Researcher: How does a helical binder grip a surface where acidic side chains, which favour water, lie beside nonpolar ones, which favour burial? That is the problem posed by the strands and loops of this site on a BrnT family toxin from Pseudomonadota.

The target sequence is: MIITFDPAKRDRTLSERGLDFADAVEVFAGRTIDIPDERFDYGEDRVLSVGHLRNRMVIVVWTQEADARRIISMRKANDREQTRFGQRLGEG

The starting design, an 88-residue minibinder, is: QQQQQQQQDAGLSPEERLKRRYRRRLSRMFRALIKQAREAGDEALLAKLQRAWIRYVKATKLAQYEAIQAQLIRAHPEIVGGLADDDQ

Structure prediction before any mutation:
């Protein structure tokens, strides 16, 4: 699986949140819950994927560009999201 | 440096152009069908369309795009009349 991203945003997210966009490949290799991103995107179809990076539930927003997944954002799931999605993902 | 330059200058292969054309068409088809399902309040159809939409977004092969398009046309034949391709 090919992952792409804006390098500046990747560096910022890694610095501020400790999450590396390049590690999205690990998230996608596991079980995910995939939801249409209902945000406004007129020509780009975005997916919100809830999954795990190691032992931490994360939320990845991405879009398909040719044969690559372009990572738009990555963050930790908050407490409400962990409760909502925890059973559906099993033992994440 | 040379790979970076070639990647920036690369034209799309015929297959990649066809994939982009399929994705544009499918995006328009799903947008129209989902809008209609919402306006009609047809929740069962909306859920079915959203599951198919996820399959479309994850698809990377021409055969996958063709199958999804065929399923949508089979289920919603009226949409073919609205798919004029202005970019041909």
């Amino acid at each position: 699986m090919i992952i792409t991203f804006d390098p500046a945003k990747r560096d910022r997210t890694l610095s501020e949140r400790g999450l590396d966009f390049a590690d999205a490949v690990e998230v996608f290799a596991g079980r995910t819950i995939d939801i249409p991103d209902e945000r406004f995107d007129y020509g780009e179809d975005r997916v919100l994927s809830v999954g795990h990076l190691r032992n931490r539930m994360v939320i990845v927003v991405w879009t398909q560009e040719a044969d690559a997944r372009r990572i738009i954002s990555m963050r930790k799931a908050n407490d409400r999201e962990q409760t909502r999605f925890g059973q559906r993902l099993g033992e994440g | 440096q040379q790979q970076q330059q070639q990647q920036q200058d690369a034209g799309l292969s015929p297959e990649e152009r066809l994939k982009r054309r399929y994705r544009r068409r499918l995006s328009r088809m799903f947008r129209a069908l989902i809008k209609q399902a919402r306006e009609a309040g047809d929740e069962a159809l909306l859920a079915k369309l959203q599951r198919a939409w996820i399959r479309y977004v994850k698809a990377t092969k021409l055969a996958q795009y063709e199958a999804i398009q065929a399923q949508l046309i089979r289920a919603h034949p009226e949409i073919v009349g609205g798919l004029a391709d202005d970019d041909q």

Modeller: Every structure and every mutation's effect here is inferred from computer prediction, not measured. Each mutant is made from the best design so far, the incumbent, and compared with it.

Researcher: What's the verdict on V57K, in the binder's third helix?

Modeller: Very unfavourable, with far weaker predicted binding. V57 rests against the target's V47 and W62, two nonpolar strand residues. With lysine there is no reliable bound arrangement to inspect, but placing a long, charged side chain on that patch is probably costly.

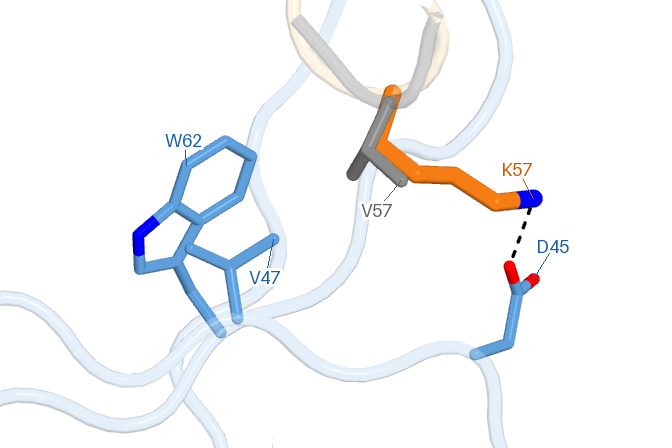
V57K is shown with the old side chain in gray, the new one in orange, and target residues D45, V47 and W62 in blue. Throughout, dashed lines are the polar contacts of just the one model drawn; the text follows the consensus of the predictions, so the two can differ.

Researcher: If we swap in T60N, does the binder hold on any differently?

Modeller: Yes, its predicted hold weakens. T60, in a binder loop, only grazes the target's Q64 and A66. Asparagine brushes those and target D67 too, while binder R23 loses its contact with Q64. The extra fringe contact apparently offers little in return.

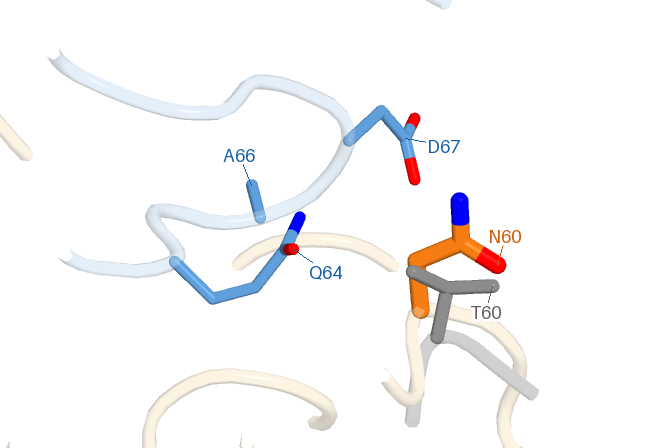
T60N is shown with target residues Q64, A66 and D67.

Researcher: In what direction, if any, would W53F move binding?

Modeller: Upward, in the prediction, so this mutant becomes the incumbent. W53, in the third helix, lies against the target's P36, D45 and V47. Phenylalanine keeps P36 and D45 and gives up V47. The smaller aromatic ring may fit more comfortably, even though it reaches less of the target.

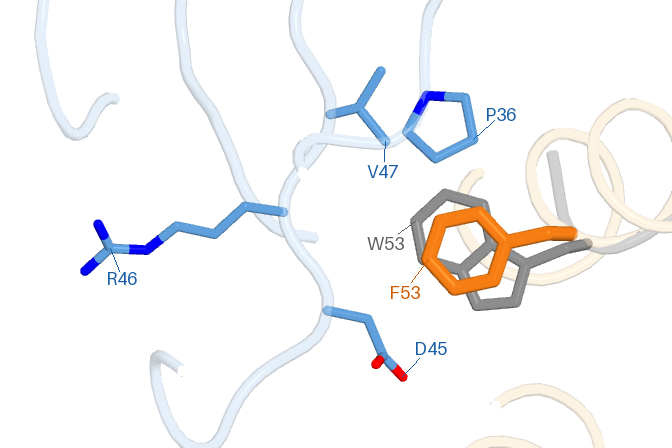
W53F is shown with target residues P36, D45, R46 and V47.

Researcher: Describe how the S27A mutant binds compared with the new incumbent.

Modeller: It is predicted to bind far more weakly. S27, in the second helix, forms a hydrogen bond with the target's D45. Alanine lacks the hydroxyl and scarcely reaches that aspartate, and binder R23 also comes away from target Q64. This suggests that a small donor beside the carboxylate matters a great deal.

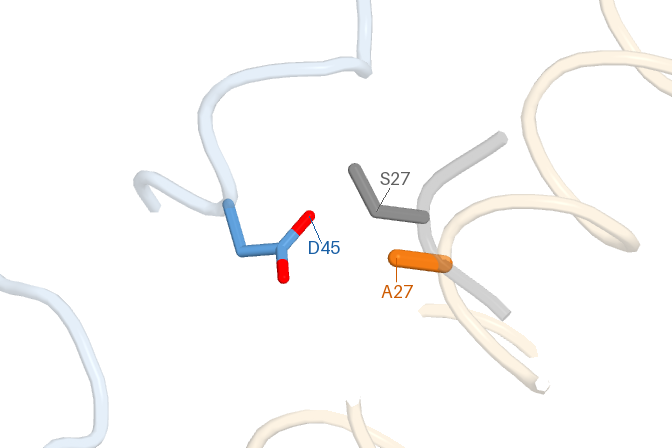
S27A is shown with target residue D45.

Researcher: How does I54M compare with the incumbent in affinity?

Modeller: Its predicted affinity falls far short. From the third helix, I54 covers the target's D34, I35, P36 and V47, all in strands. The methionine mutant cannot be placed on the target with confidence. Both side chains are nonpolar, so isoleucine's compact, branched shape is probably what suits this surface.

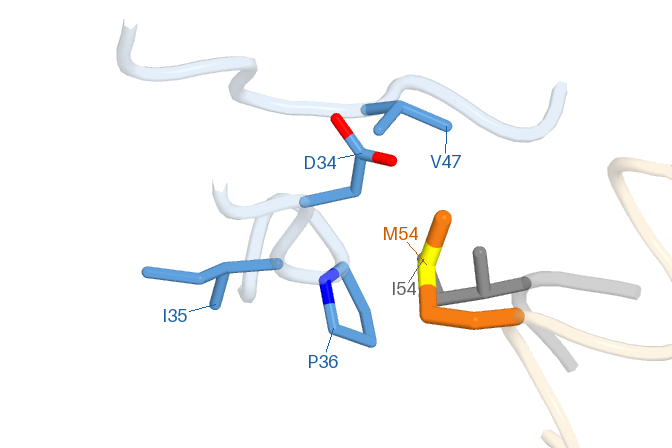
I54M is shown with target residues D34, I35, P36 and V47.

Researcher: What's the verdict on K58H?

Modeller: Strongly unfavourable, with much weaker modelled binding. K58, in the third helix, makes a salt bridge to the target's D34 and leans on its W62. Histidine leaves the binding geometry uncertain. Being shorter and mostly uncharged, it presumably cannot replace lysine's combination of a hydrocarbon stem and a positive tip.

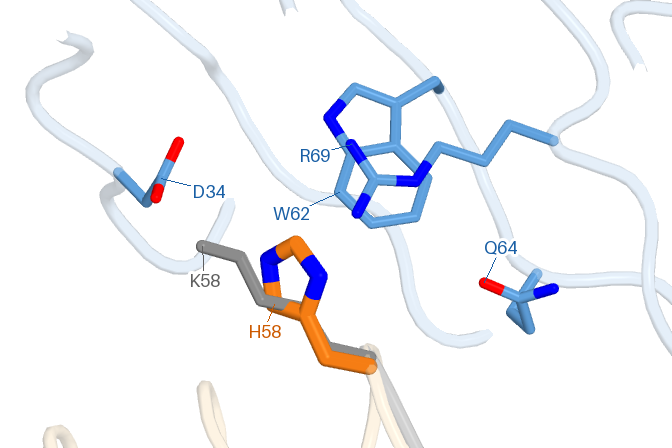
K58H is overlaid on the earlier design's pose, with target residues D34, W62, Q64 and R69.

Researcher: With F53H swapped in, does the binder's hold change?

Modeller: Yes, it is expected to loosen. Like phenylalanine, histidine touches the target's P36 and D45. It even adds a hydrogen bond to D45, and binder I34 gains contact with target E38. The contacts alone don't explain the decline, though taking a polar ring out of water may cost more than the new bond repays.

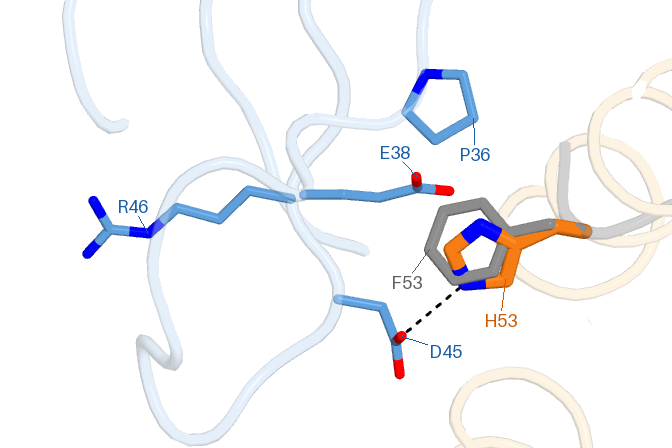
F53H is shown with target residues P36, E38, D45 and R46.

Researcher: Which way, if any, would R23T move binding?

Modeller: Downward, by the prediction. R23 extends from the second helix to lie against the target's Q64, whereas threonine makes no lasting contact with the target. It is probably too short to span the gap.

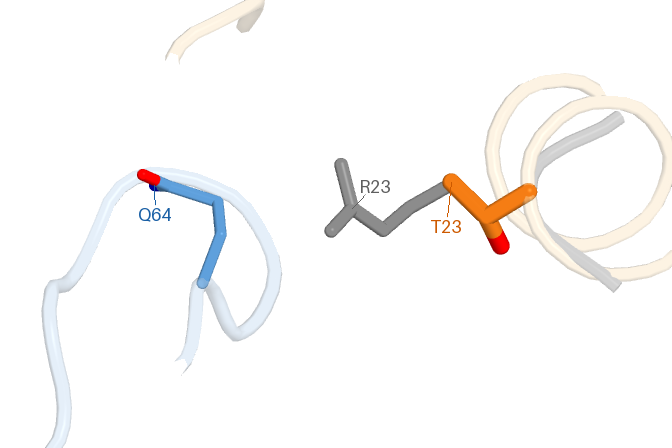
R23T is shown with target residue Q64.

Researcher: Describe how Q50Y binds relative to the incumbent.

Modeller: More weakly, as modelled. Q50, in the third helix, sits against the target's P36. Tyrosine keeps that contact and also presses against target E38, forming a hydrogen bond with it. These apparent gains leave the result unexplained, so a richer set of contacts need not mean a better design.

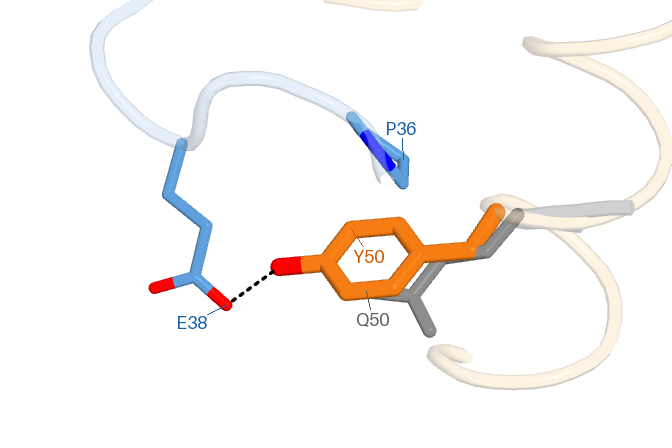
Q50Y is shown with target residues P36 and E38.

Researcher: How does the affinity of V57T compare?

Modeller: It falls short of the incumbent in the prediction. Valine touches both V47 and W62 on the target, while threonine retains only V47. The two are similar in size, but threonine has a hydroxyl in place of a methyl. Together with V57K, this suggests that the patch prefers a wholly nonpolar partner.

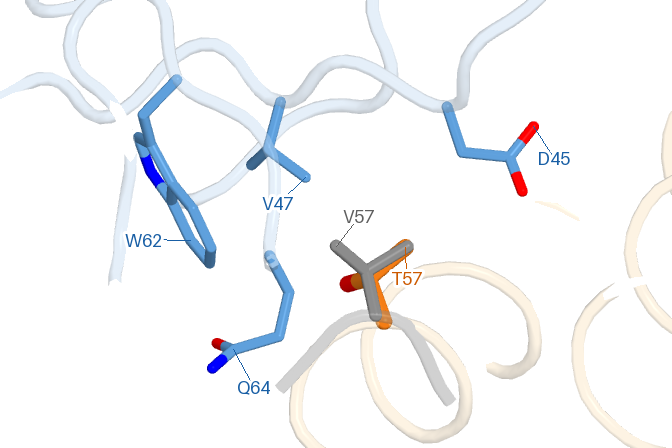
V57T is shown with target residues D45, V47, W62 and Q64.

Researcher: And the verdict on Q50L?

Modeller: Very unfavourable: computed binding drops sharply. Glutamine lies against the target's P36, but the leucine mutant yields no trustworthy complex. Leucine might seem a natural partner for proline, yet acidic E38 is nearby on the target. A polar tip may be useful here, which would fit tyrosine doing less harm.

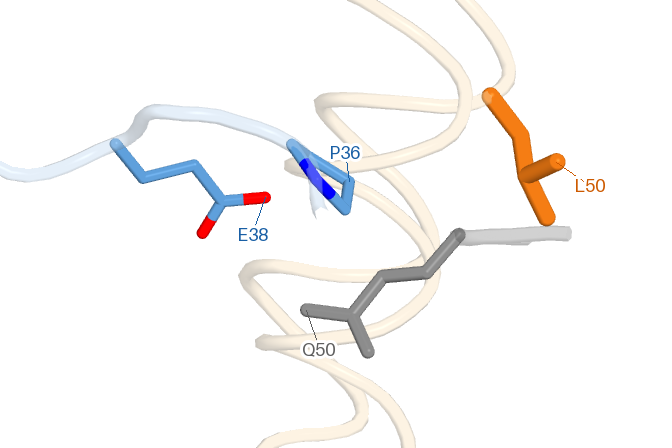
Q50L is overlaid on the earlier design's pose, with target residues P36 and E38.

Researcher: If we swap in I54L, does the binder hold on differently?

Modeller: Yes, it is predicted to lose some hold. Leucine keeps the target's D34, P36 and V47 but misses I35. Binder K58 also leaves target W62, although binder R38 gains contact with target E38. As with methionine, the likely issue is shape, since only isoleucine among the three branches right next to the backbone.

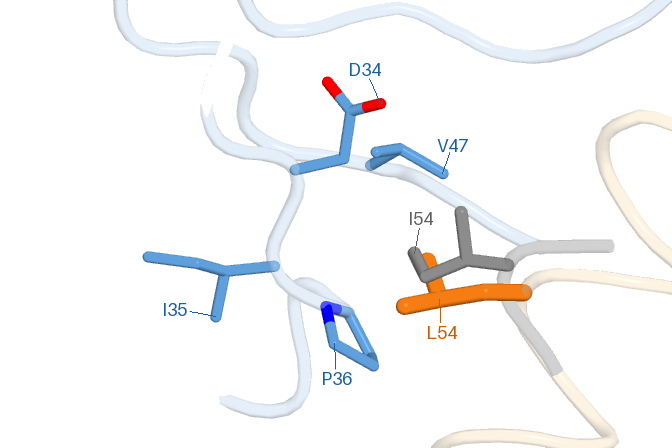
I54L is shown with target residues D34, I35, P36 and V47.

Researcher: In what direction, if any, would I68M move binding?

Modeller: Upward, as computed, so I68M joins W53F in the incumbent. The position is in the binder's fourth helix, and neither isoleucine nor methionine consistently touches the target. The contacts don't explain the gain, and an effect on how the binder's own helices settle is only a possibility.

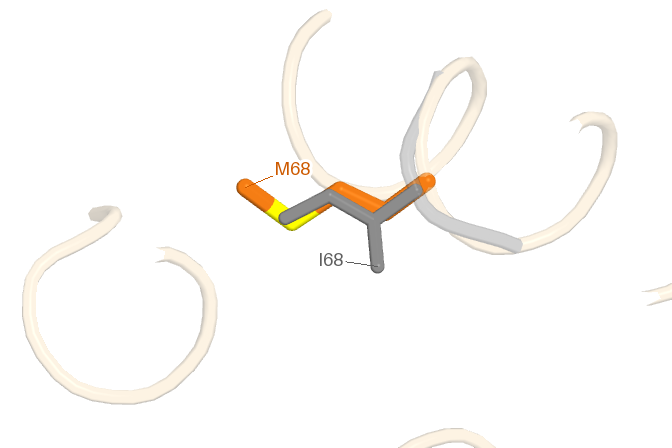
I68M is shown, with no target residue close enough to be drawn.

Researcher: Describe how A67R binds compared with that incumbent.

Modeller: Its predicted binding is about the same, so the incumbent keeps A67. This position is also in the fourth helix, and neither side chain engages the target steadily. The added positive charge seems to find no partner among the target's acidic residues.

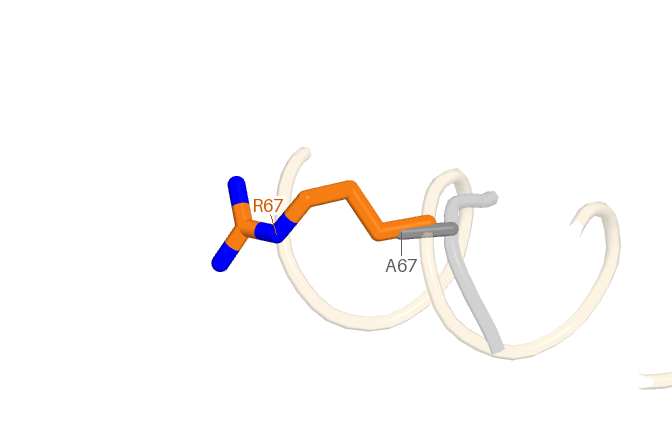
A67R is shown, with no target residue near enough to appear.

Researcher: How does Y56E compare in affinity?

Modeller: It is expected to fall far short. Y56, in the third helix, both lies against the target's D45 and forms a hydrogen bond with it. With glutamate, no dependable bound structure emerges. Replacing a ring and its hydroxyl with a negative charge probably turns a favourable pairing into repulsion.

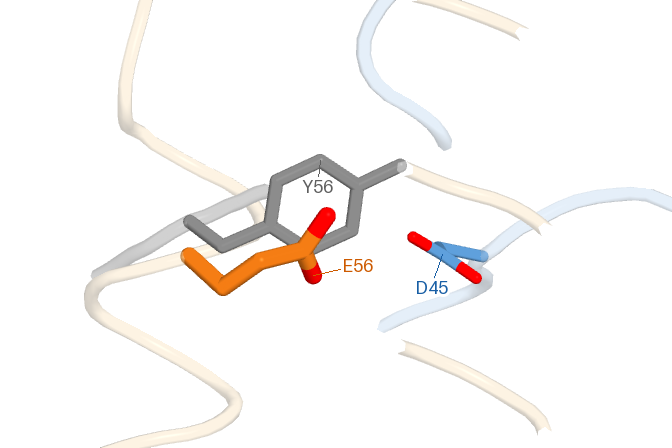
Y56E is shown with target residue D45.

Researcher: What's the verdict on F53L?

Modeller: Strongly unfavourable, with much weaker predicted binding. Phenylalanine spans the target's P36 and D45, while leucine reaches only P36, and binder Y56 stops resting against D45 as well. A like-charge approach between binder K58 and target R69 disappears without rescuing the mutant. Across the four residues seen here, a flat, nonpolar ring of moderate size seems the best fit.

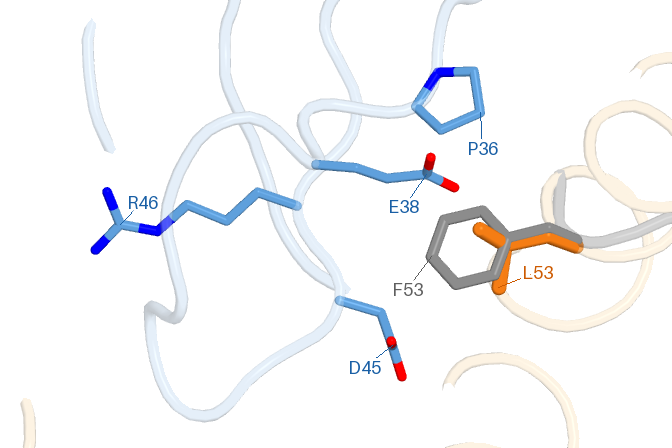
F53L is shown with target residues P36, E38, D45 and R46.

Researcher: Does swapping in I34K change the binder's hold?

Modeller: Yes, the modelled hold is far weaker. Binder I34, in the second helix, only skims the target's E38, and lysine makes a salt bridge to it. However, binder R31 loses its hydrogen bond to the backbone of target E44 and its salt bridge with target D45. Binder Q50 also loses the hydrogen bond it makes to E38 in the incumbent. The new pairing appears to come at the expense of an existing polar network.

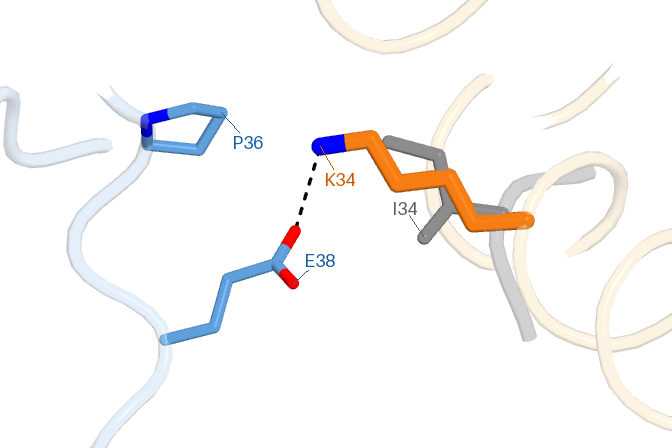
I34K is shown with target residues P36 and E38.

Researcher: Which way, if any, would Y56I move binding?

Modeller: Steeply downward, in the prediction. Tyrosine's packing and hydrogen bond with target D45 both vanish, as isoleucine has no stable contact with the target. Binder R23 also parts from target Q64. Since an uncharged replacement suffers as glutamate does, tyrosine itself seems important, though these mutants don't separate its ring from its hydroxyl.

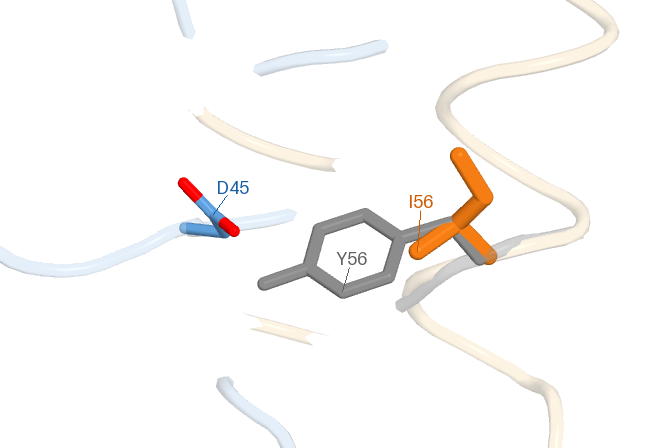
Y56I is shown with target residue D45.

Researcher: Which design is best overall?

Modeller: The one carrying W53F+I68M. It is predicted to bind far better than the starting design, and its interface is modelled with confidence.

Its sequence is: QQQQQQQQDAGLSPEERLKRRYRRRLSRMFRALIKQAREAGDEALLAKLQRAFIRYVKATKLAQYEAMQAQLIRAHPEIVGGLADDDQ

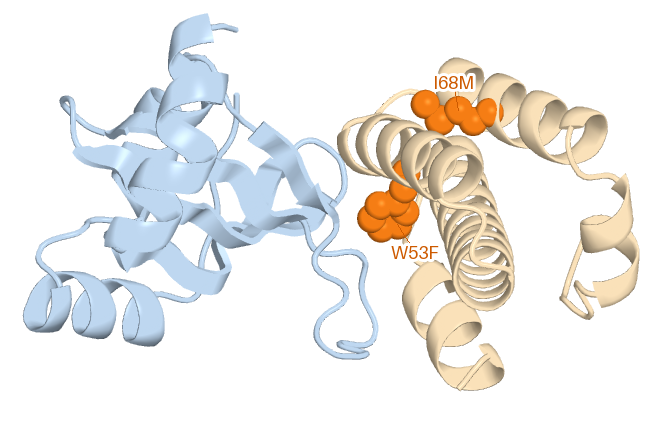
The whole final complex is shown with the target in pale blue, the binder in pale orange, and the side chains changed by W53F+I68M as orange spheres.

Researcher: So what does this target want from a binder?

Modeller: The predictions favour a closely fitted third helix against the target's strands. That means phenylalanine at binder position 53 over target P36 and the loop residue D45, isoleucine at 54 across target D34, I35, P36 and V47, and a small nonpolar valine at 57 against target V47 and W62.

Around that core, they favour hydrogen-bond donors and positive charges that meet the target's acids. Binder S27, R31 and Y56 converge on target D45, binder K58 pairs with target D34, and binder Q50 and R38 meet target E38, although the roles of R31 and R38 rest on contacts alone. At the edge, the binder's long R23 and small T60 lie against target Q64. Methionine is favoured at binder position 68 for reasons the interface doesn't reveal.

The predictions argue against putting polar or charged groups in the nonpolar core, reshaping binder I54, losing the rings at 53 and 56, or removing the donors around target D45. They also discourage adding a hydrogen bond or salt bridge for its own sake, since F53H, Q50Y and I34K each gain one and are still predicted to bind more weakly.